# Nanobody designs against a HEPN domain-containing protein

Target, a HEPN domain-containing protein from the TACK group: MDLLKRRALSFLEAAKFSLQKGFYDLAAFNAEQAAQIYLKATLLELIGDYPRTYSLIHLLSELKRVDEKLVDGFIRENKRGLHNLEDAYLTSRYFYKSFDREDGEYLIDLAERVISLCEKLRHSMGKI

Starting nanobody, numbered sequentially along the chain: EVQLVESGGGLVQAGGSLRLSCVASGINIEDNMLAWYRQPPGNERDWVATIFGARTYYADSVKGRFTVSRDNAKNTLYLQMNSLEPEDTATYYCWDFFYGIWGQGTLVTVSS

The predicted pose of the binder on its target:
Amino acid sequence: MDLLKRRALSFLEAAKFSLQKGFYDLAAFNAEQAAQIYLKATLLELIGDYPRTYSLIHLLSELKRVDEKLVDGFIRENKRGLHNLEDAYLTSRYFYKSFDREDGEYLIDLAERVISLCEKLRHSMGKI
Amino acid sequence: EVQLVESGGGLVQAGGSLRLSCVASGINIEDNMLAWYRQPPGNERDWVATIFGARTYYADSVKGRFTVSRDNAKNTLYLQMNSLEPEDTATYYCWDFFYGIWGQGTLVTVSS
């Protein structure tokens, strides 16, 4: 079991807990952390390394080596959301920014879609 | 090895105060999302309070009476419980969301 994947999934569970309790800033923060860490874990497993960056789109772009069409399609379809997700760490932590329930739901759903993409790529490579 | 160890529970009269401690080892709690839960006799664990960074969150039933805090130098999570009521009687647990671990719990009994 990959310890980084386990940690990423713990962040996802923390995001869902936060959403349920109405802590939408924590939901956003934890959703970003889940996606970022899972991407890094997937890159480490499938590529052997990952770039030292906070950019979710950069991390996703490195997965094009596995399946360019699938990853390009995902990035194109979700580009604005991915920027919002990658910024959530700082905006949720350092500002009195108001997140609502819809924001938390969207960002958690997007984090789950990033994880699902990673799992599709892992399965196509015969990993599991 | 990652461990959480709770202490500070005991018998207290209604209206009294207690301070619970949760000492962490094998992890740095400063960067973690941590919570207090409680399990009343014969019931499920209920969420009490969460701390992450400078942010704290409380269940409605304890808001204004309980305060969660931490001491990074001692790697310790605290729960200050004031104006205790008999319905606060429970075993109190600390929880680390990122490692997914519980402590063993500390019993608080609030008598009338």

All structures and binding changes described here were computed, and none was measured.

## CDR3 and the target's N-terminal helix

The first design carried F98E in the binder's CDR3. F98 lay against target F11 and hydrogen-bonded through its backbone to target S10. Adding F98E was predicted to weaken binding, so the starting nanobody remained the reference, the best design so far. The variant had no reliable pose, but a negative charge may have been unwelcome beside the nonpolar ring of F11.

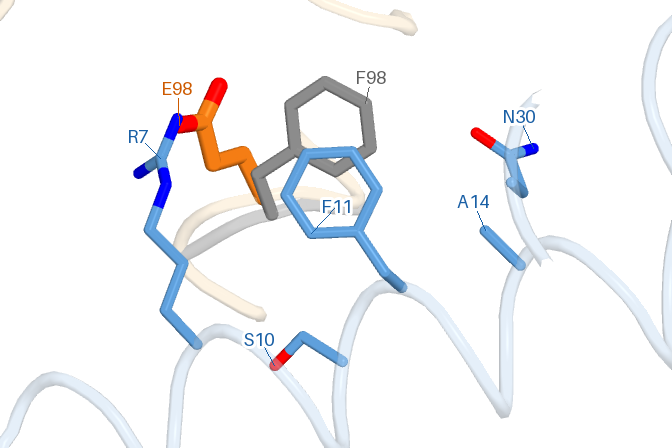
F98E laid onto the earlier design's pose, with the old side chain gray, the new one orange and target residues, including S10 and F11, blue. Here and below, any dashes link polar atoms that lie close in one sampled model; the description keeps to bonds found in a majority of the models.

Y99F removed the hydroxyl from a neighboring binder residue that only grazed target R7. The variant's predicted grip was no tighter or looser than before, and the mutation was not kept. F99 made no lasting contact, while binder R55 gained packing against target S92. The hydroxyl had probably contributed little.

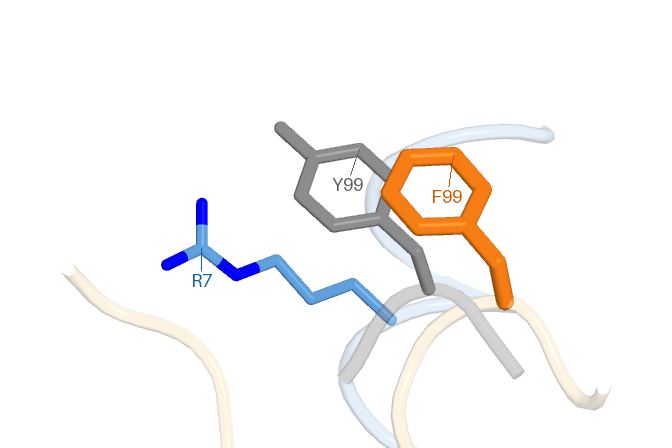
F99 replacing Y99 in the Y99F design, with target R7.

## CDR2 and the target's F23 to F29 stretch

F52Y added a hydroxyl to a CDR2 ring that rested on target L26 and F29. This form was predicted to perform worse than the reference. No dependable pose emerged, though the longer, more polar side chain plausibly fitted poorly against these hydrophobic residues.

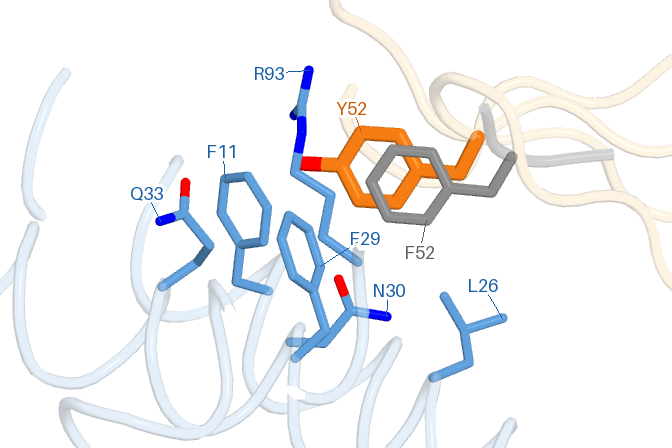
F52Y with target L26, F29, N30 and R93.

F52I replaced the same ring on L26 and F29 with a smaller aliphatic group. The model suggested that it left affinity lower than before. The pose was again uncertain. Isoleucine branches right next to the backbone, so hydrophobicity may not have been enough without a suitable shape.

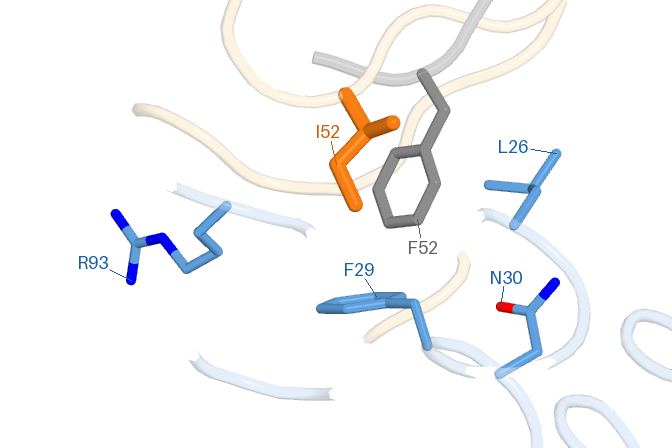
F52I with target L26 and F29.

Y57P changed a CDR2 tyrosine that packed against target F23 and L26 and hydrogen-bonded to target D25. The predicted interaction suffered, and the variant could not be placed with confidence. Proline offers neither an aromatic face nor a hydroxyl, and it also constrains the backbone, so any of these could have been responsible.

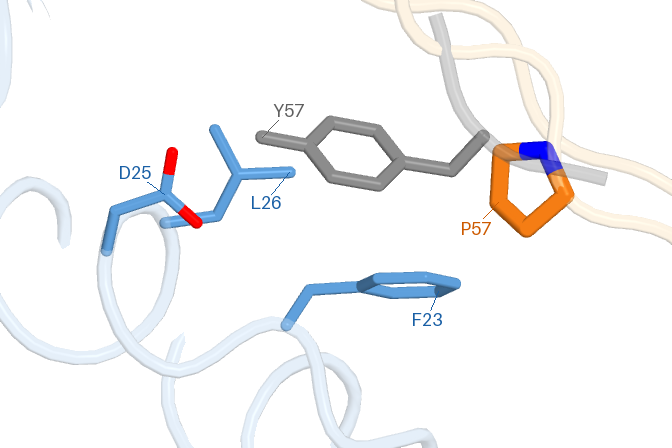
Y57P with target F23, D25 and L26.

## CDR3 and CDR1 around target F11

F98G removed the binder side chain that lay on target F11, at the position whose backbone bonded to S10. The variant was expected to bind on a par with the reference and was not kept. The backbone of G98 bonded to target R7 instead. Binder D31 and F52 gained packing on target R93, and Y99 on R7, while binder M33 lost target F17 and W47 lost K21. The ring thus seemed dispensable, which pointed to the added glutamate as the trouble with F98E.

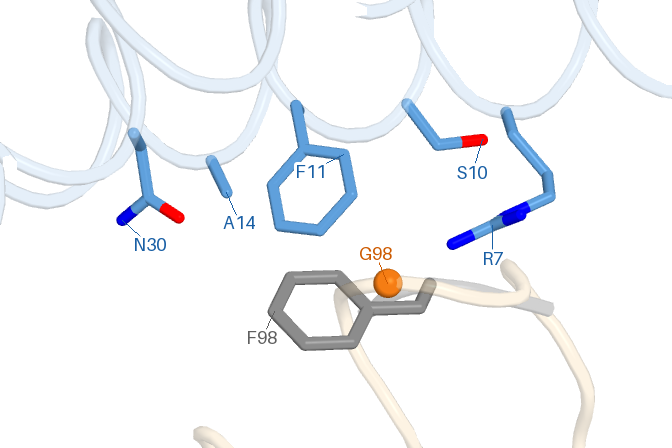
F98G with target R7, S10 and F11.

M33Q put a polar amide in place of a CDR1 methionine that packed against target F17. Adding it was predicted to make binding much tighter, and this design became the reference. The pose shifted, with binder Q33 lying against target L26 and hydrogen-bonding to target N30. Binder F97 gained target F11 and left F17, and binder R55 lost its bond to the backbone of target S92. Glutamine has about the reach of methionine but can pair with another amide, and that link to N30 likely favored the new pose.

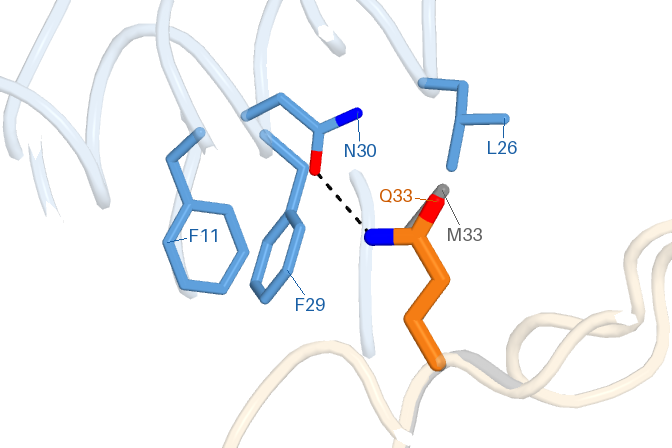
M33Q with target L26 and N30, the old binder laid onto the new pose.

F97R placed a charge in CDR3 where the ring now sat on target F11 and A14. The variant's computed grip was far looser than before. It had no trustworthy pose, but this nonpolar patch presumably offered little to repay the cost of stripping water from an arginine.

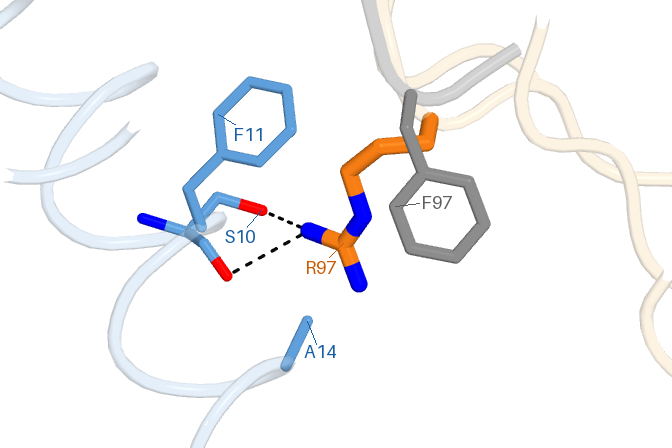
F97R with target S10, F11 and A14.

F97W enlarged the same ring on F11 and A14. This form was also predicted to perform far worse than the reference. W97 packed against target S10 and A14 but no longer against F11, and binder A54 picked up target F95. The indole was probably too broad to sit where the phenyl ring had.

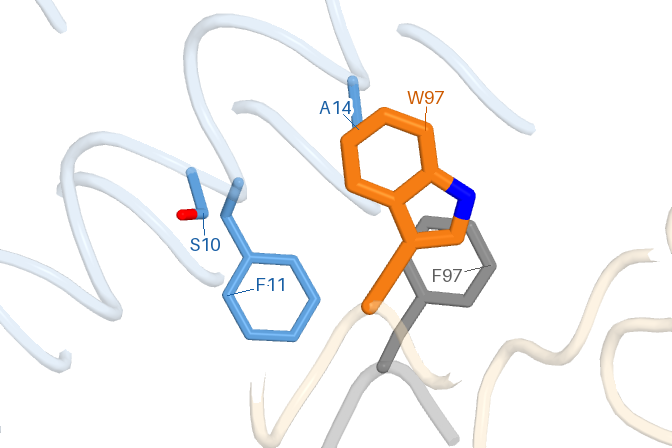
F97W with target S10, F11 and A14.

## CDR2 between target D25 and R93

R55N shortened and neutralized a binder arginine that packed against target D25 and formed a salt bridge with it. The model suggested that affinity stayed where it was, and R55 was retained. N55 only brushed target D25, S92 and F95. The salt bridge apparently gave little net benefit, as is common when water competes for both charges.

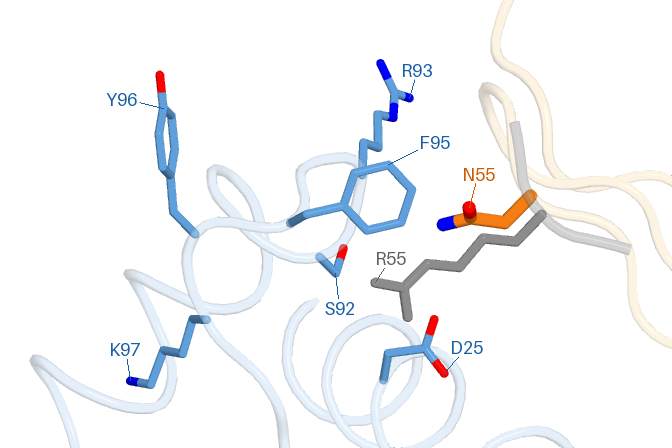
R55N with target D25, S92 and F95.

F52L returned to the CDR2 ring, which in the current reference touched target L26, F29, S92 and R93. The predicted interaction benefited, and M33Q+F52L became the reference. L52 kept L26, F29 and R93 but not S92, and binder Q33 no longer packed on L26. Since no contact was gained, the contacts alone did not explain the improvement. Leucine, smaller than phenylalanine and branched farther out than isoleucine, may simply have fitted with less strain.

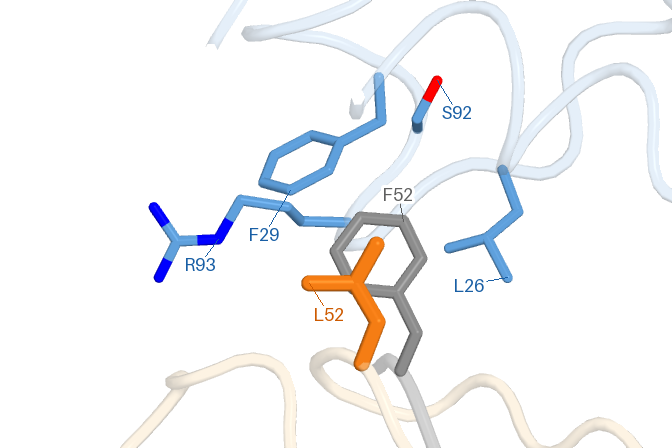
F52L with target L26, F29, S92 and R93.

L52I moved the branch point of the side chain that rested on target L26, F29 and R93. The variant was expected to bind more weakly than the reference. I52 held F29 and R93 but lost L26. With size and hydrophobicity essentially unchanged, shape was the likely cause, in keeping with F52I.

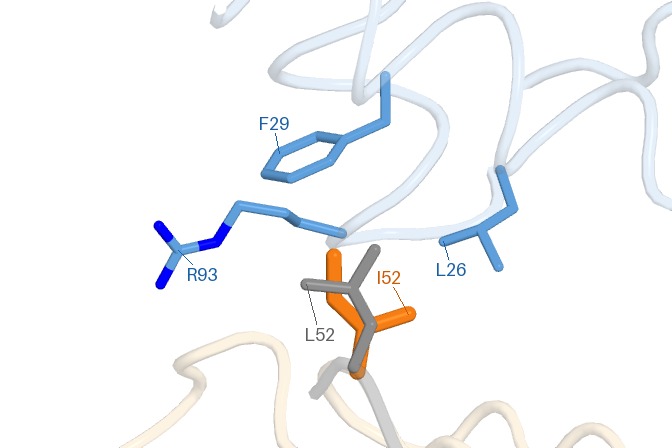
L52I with target L26, F29 and R93.

L52R put a long, charged side chain into the same site among L26, F29 and R93. Adding it was predicted to weaken binding. R52 packed only against F29, while binder R55 lost its packing on target D25 and binder W47 gained target K21. A positive charge probably suited neither the hydrophobic surface nor the nearby R93.

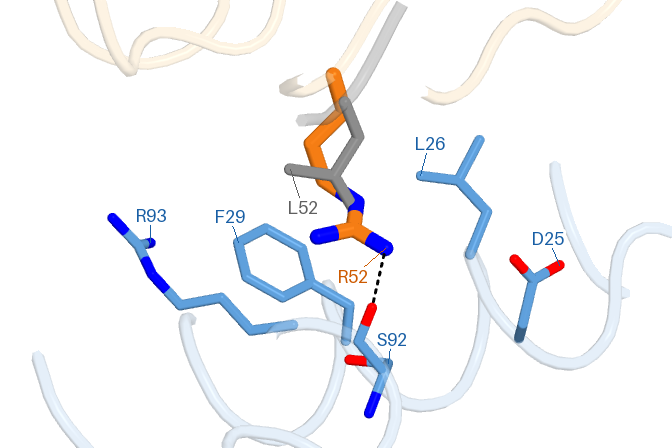
L52R with target L26, F29 and R93.

## The loops facing target R7, F11, N30 and R93

Y99I exchanged the CDR3 tyrosine that skimmed target R7 for an aliphatic residue. The variant's modelled grip was no different, and the reference stood. I99 hydrogen-bonded to R7 through its backbone, a contact that needs no particular side chain and seemed to add little.

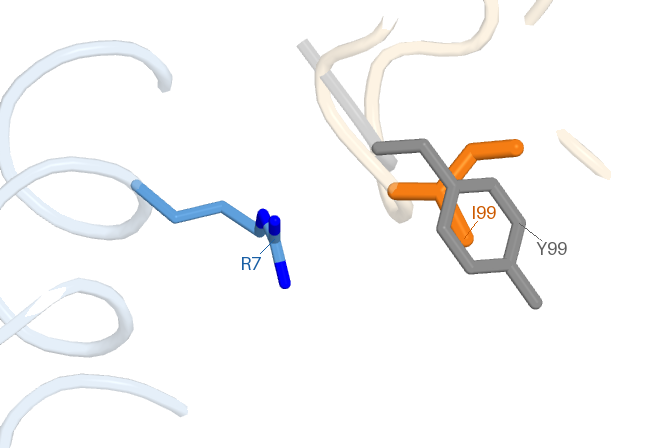
Y99I with target R7.

G53M added a side chain at a CDR2 position that made only faint contact with target R93 and Y94. This form was predicted to perform on a par with the reference and was not carried forward. M53 packed against R93. There appeared to be room for it, but resting on a flexible, charged residue probably earned little.

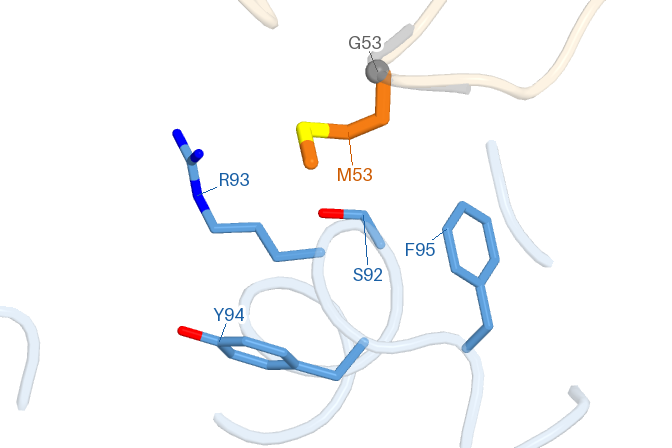
G53M with target R93 and Y94.

F97Y added a hydroxyl to the binder ring on target F11 and A14. The model suggested that affinity was unchanged, so F97 stayed. Y97 kept both partners. Taken with the tryptophan and arginine results, this implied that the site favored a six-membered aromatic ring and could tolerate a polar tip.

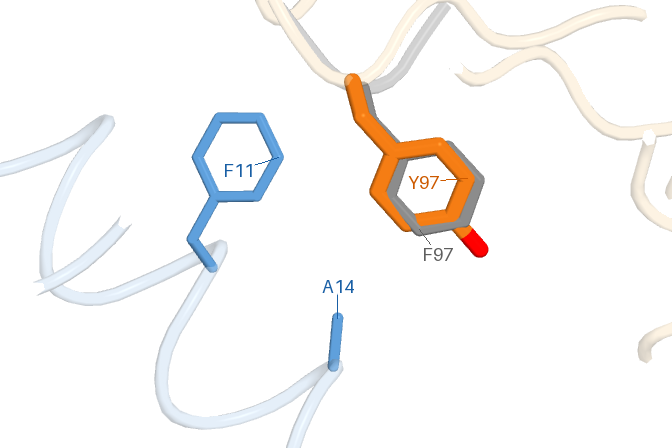
F97Y with target F11 and A14.

F98D introduced a short acidic side chain at a binder position whose backbone now bonded to target R7. The predicted interaction suffered. D98 kept that bond, so the contacts did not account for the loss. Both acids had now fared worse where glycine was tolerated, suggesting that negative charge was disfavored here despite the nearby arginine.

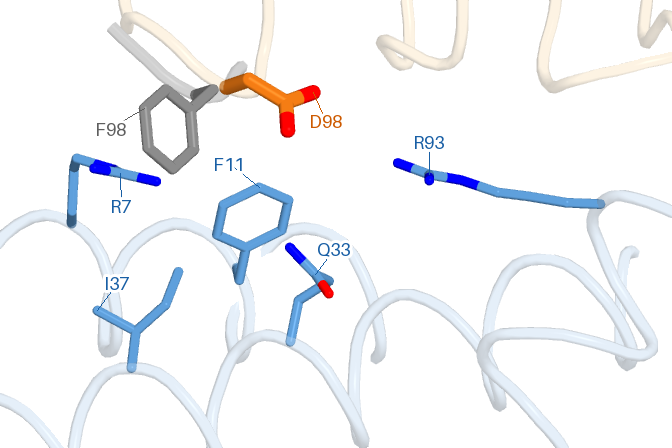
F98D with target R7, F11 and R93.

Q33G removed the binder's CDR1 side chain that hydrogen-bonded to target N30. The variant was expected to bind far more weakly than the reference, and no convincing pose was found. This supported the view that the glutamine helped anchor the complex, although glycine could also have loosened the loop. The gain from M33Q was therefore unlikely to have come merely from removing methionine.

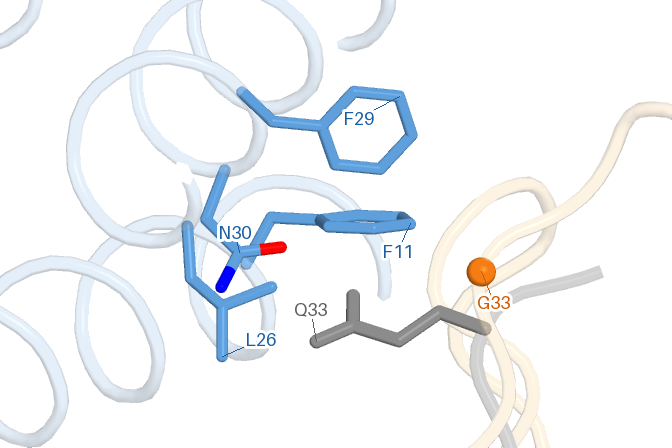
Q33G with target L26 and N30.

Y99R set a positive charge at the binder position that lightly touched target R7. Adding it was predicted to make no difference to binding, and it was not kept. R99 stayed in only glancing contact with R7. Like the other side chains tried here, it probably lay too far toward the edge to matter.

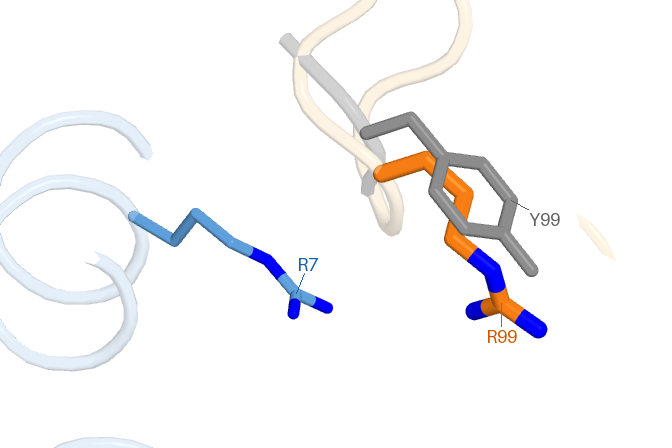
Y99R with target R7.

## The whole interface

The best design overall was M33Q+F52L: EVQLVESGGGLVQAGGSLRLSCVASGINIEDNQLAWYRQPPGNERDWVATILGARTYYADSVKGRFTVSRDNAKNTLYLQMNSLEPEDTATYYCWDFFYGIWGQGTLVTVSS

Its predicted binding was far better than that of the starting nanobody, and its interface was modelled with confidence. Alongside the contacts of Q33, L52, Y57 and F97, framework W47 lay against target F17 and F23. Binder D31 formed a salt bridge with target R93 and hydrogen-bonded to Y94, and binder A54 made a backbone-to-backbone bond with R93. Binder R55 bridged to target D25 and bonded to the backbone of S92 and F95.

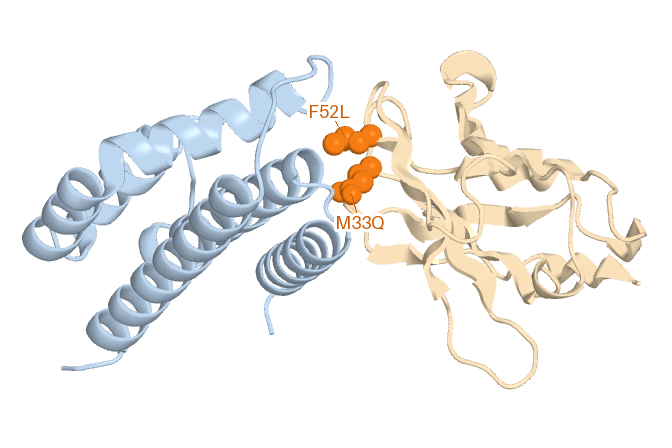
The whole final complex, with the target pale blue, the binder pale orange and the side chains that differ from the start as orange spheres.

The predictions favored a binder with glutamine at position 33 to hydrogen-bond with target N30, leucine at 52 to fit against target L26 and F29, and phenylalanine or tyrosine at 97 to cover target F11 and A14. They also supported keeping Y57 against target F23, D25 and L26, though only proline was tried there. Binder positions 53, 55 and 99 accepted the substitutions tried without benefit, and D31, W47 and A54 went untested. The predictions argued against glycine at 33, isoleucine, tyrosine or arginine at 52, proline at 57, tryptophan or arginine at 97, and acidic side chains at 98.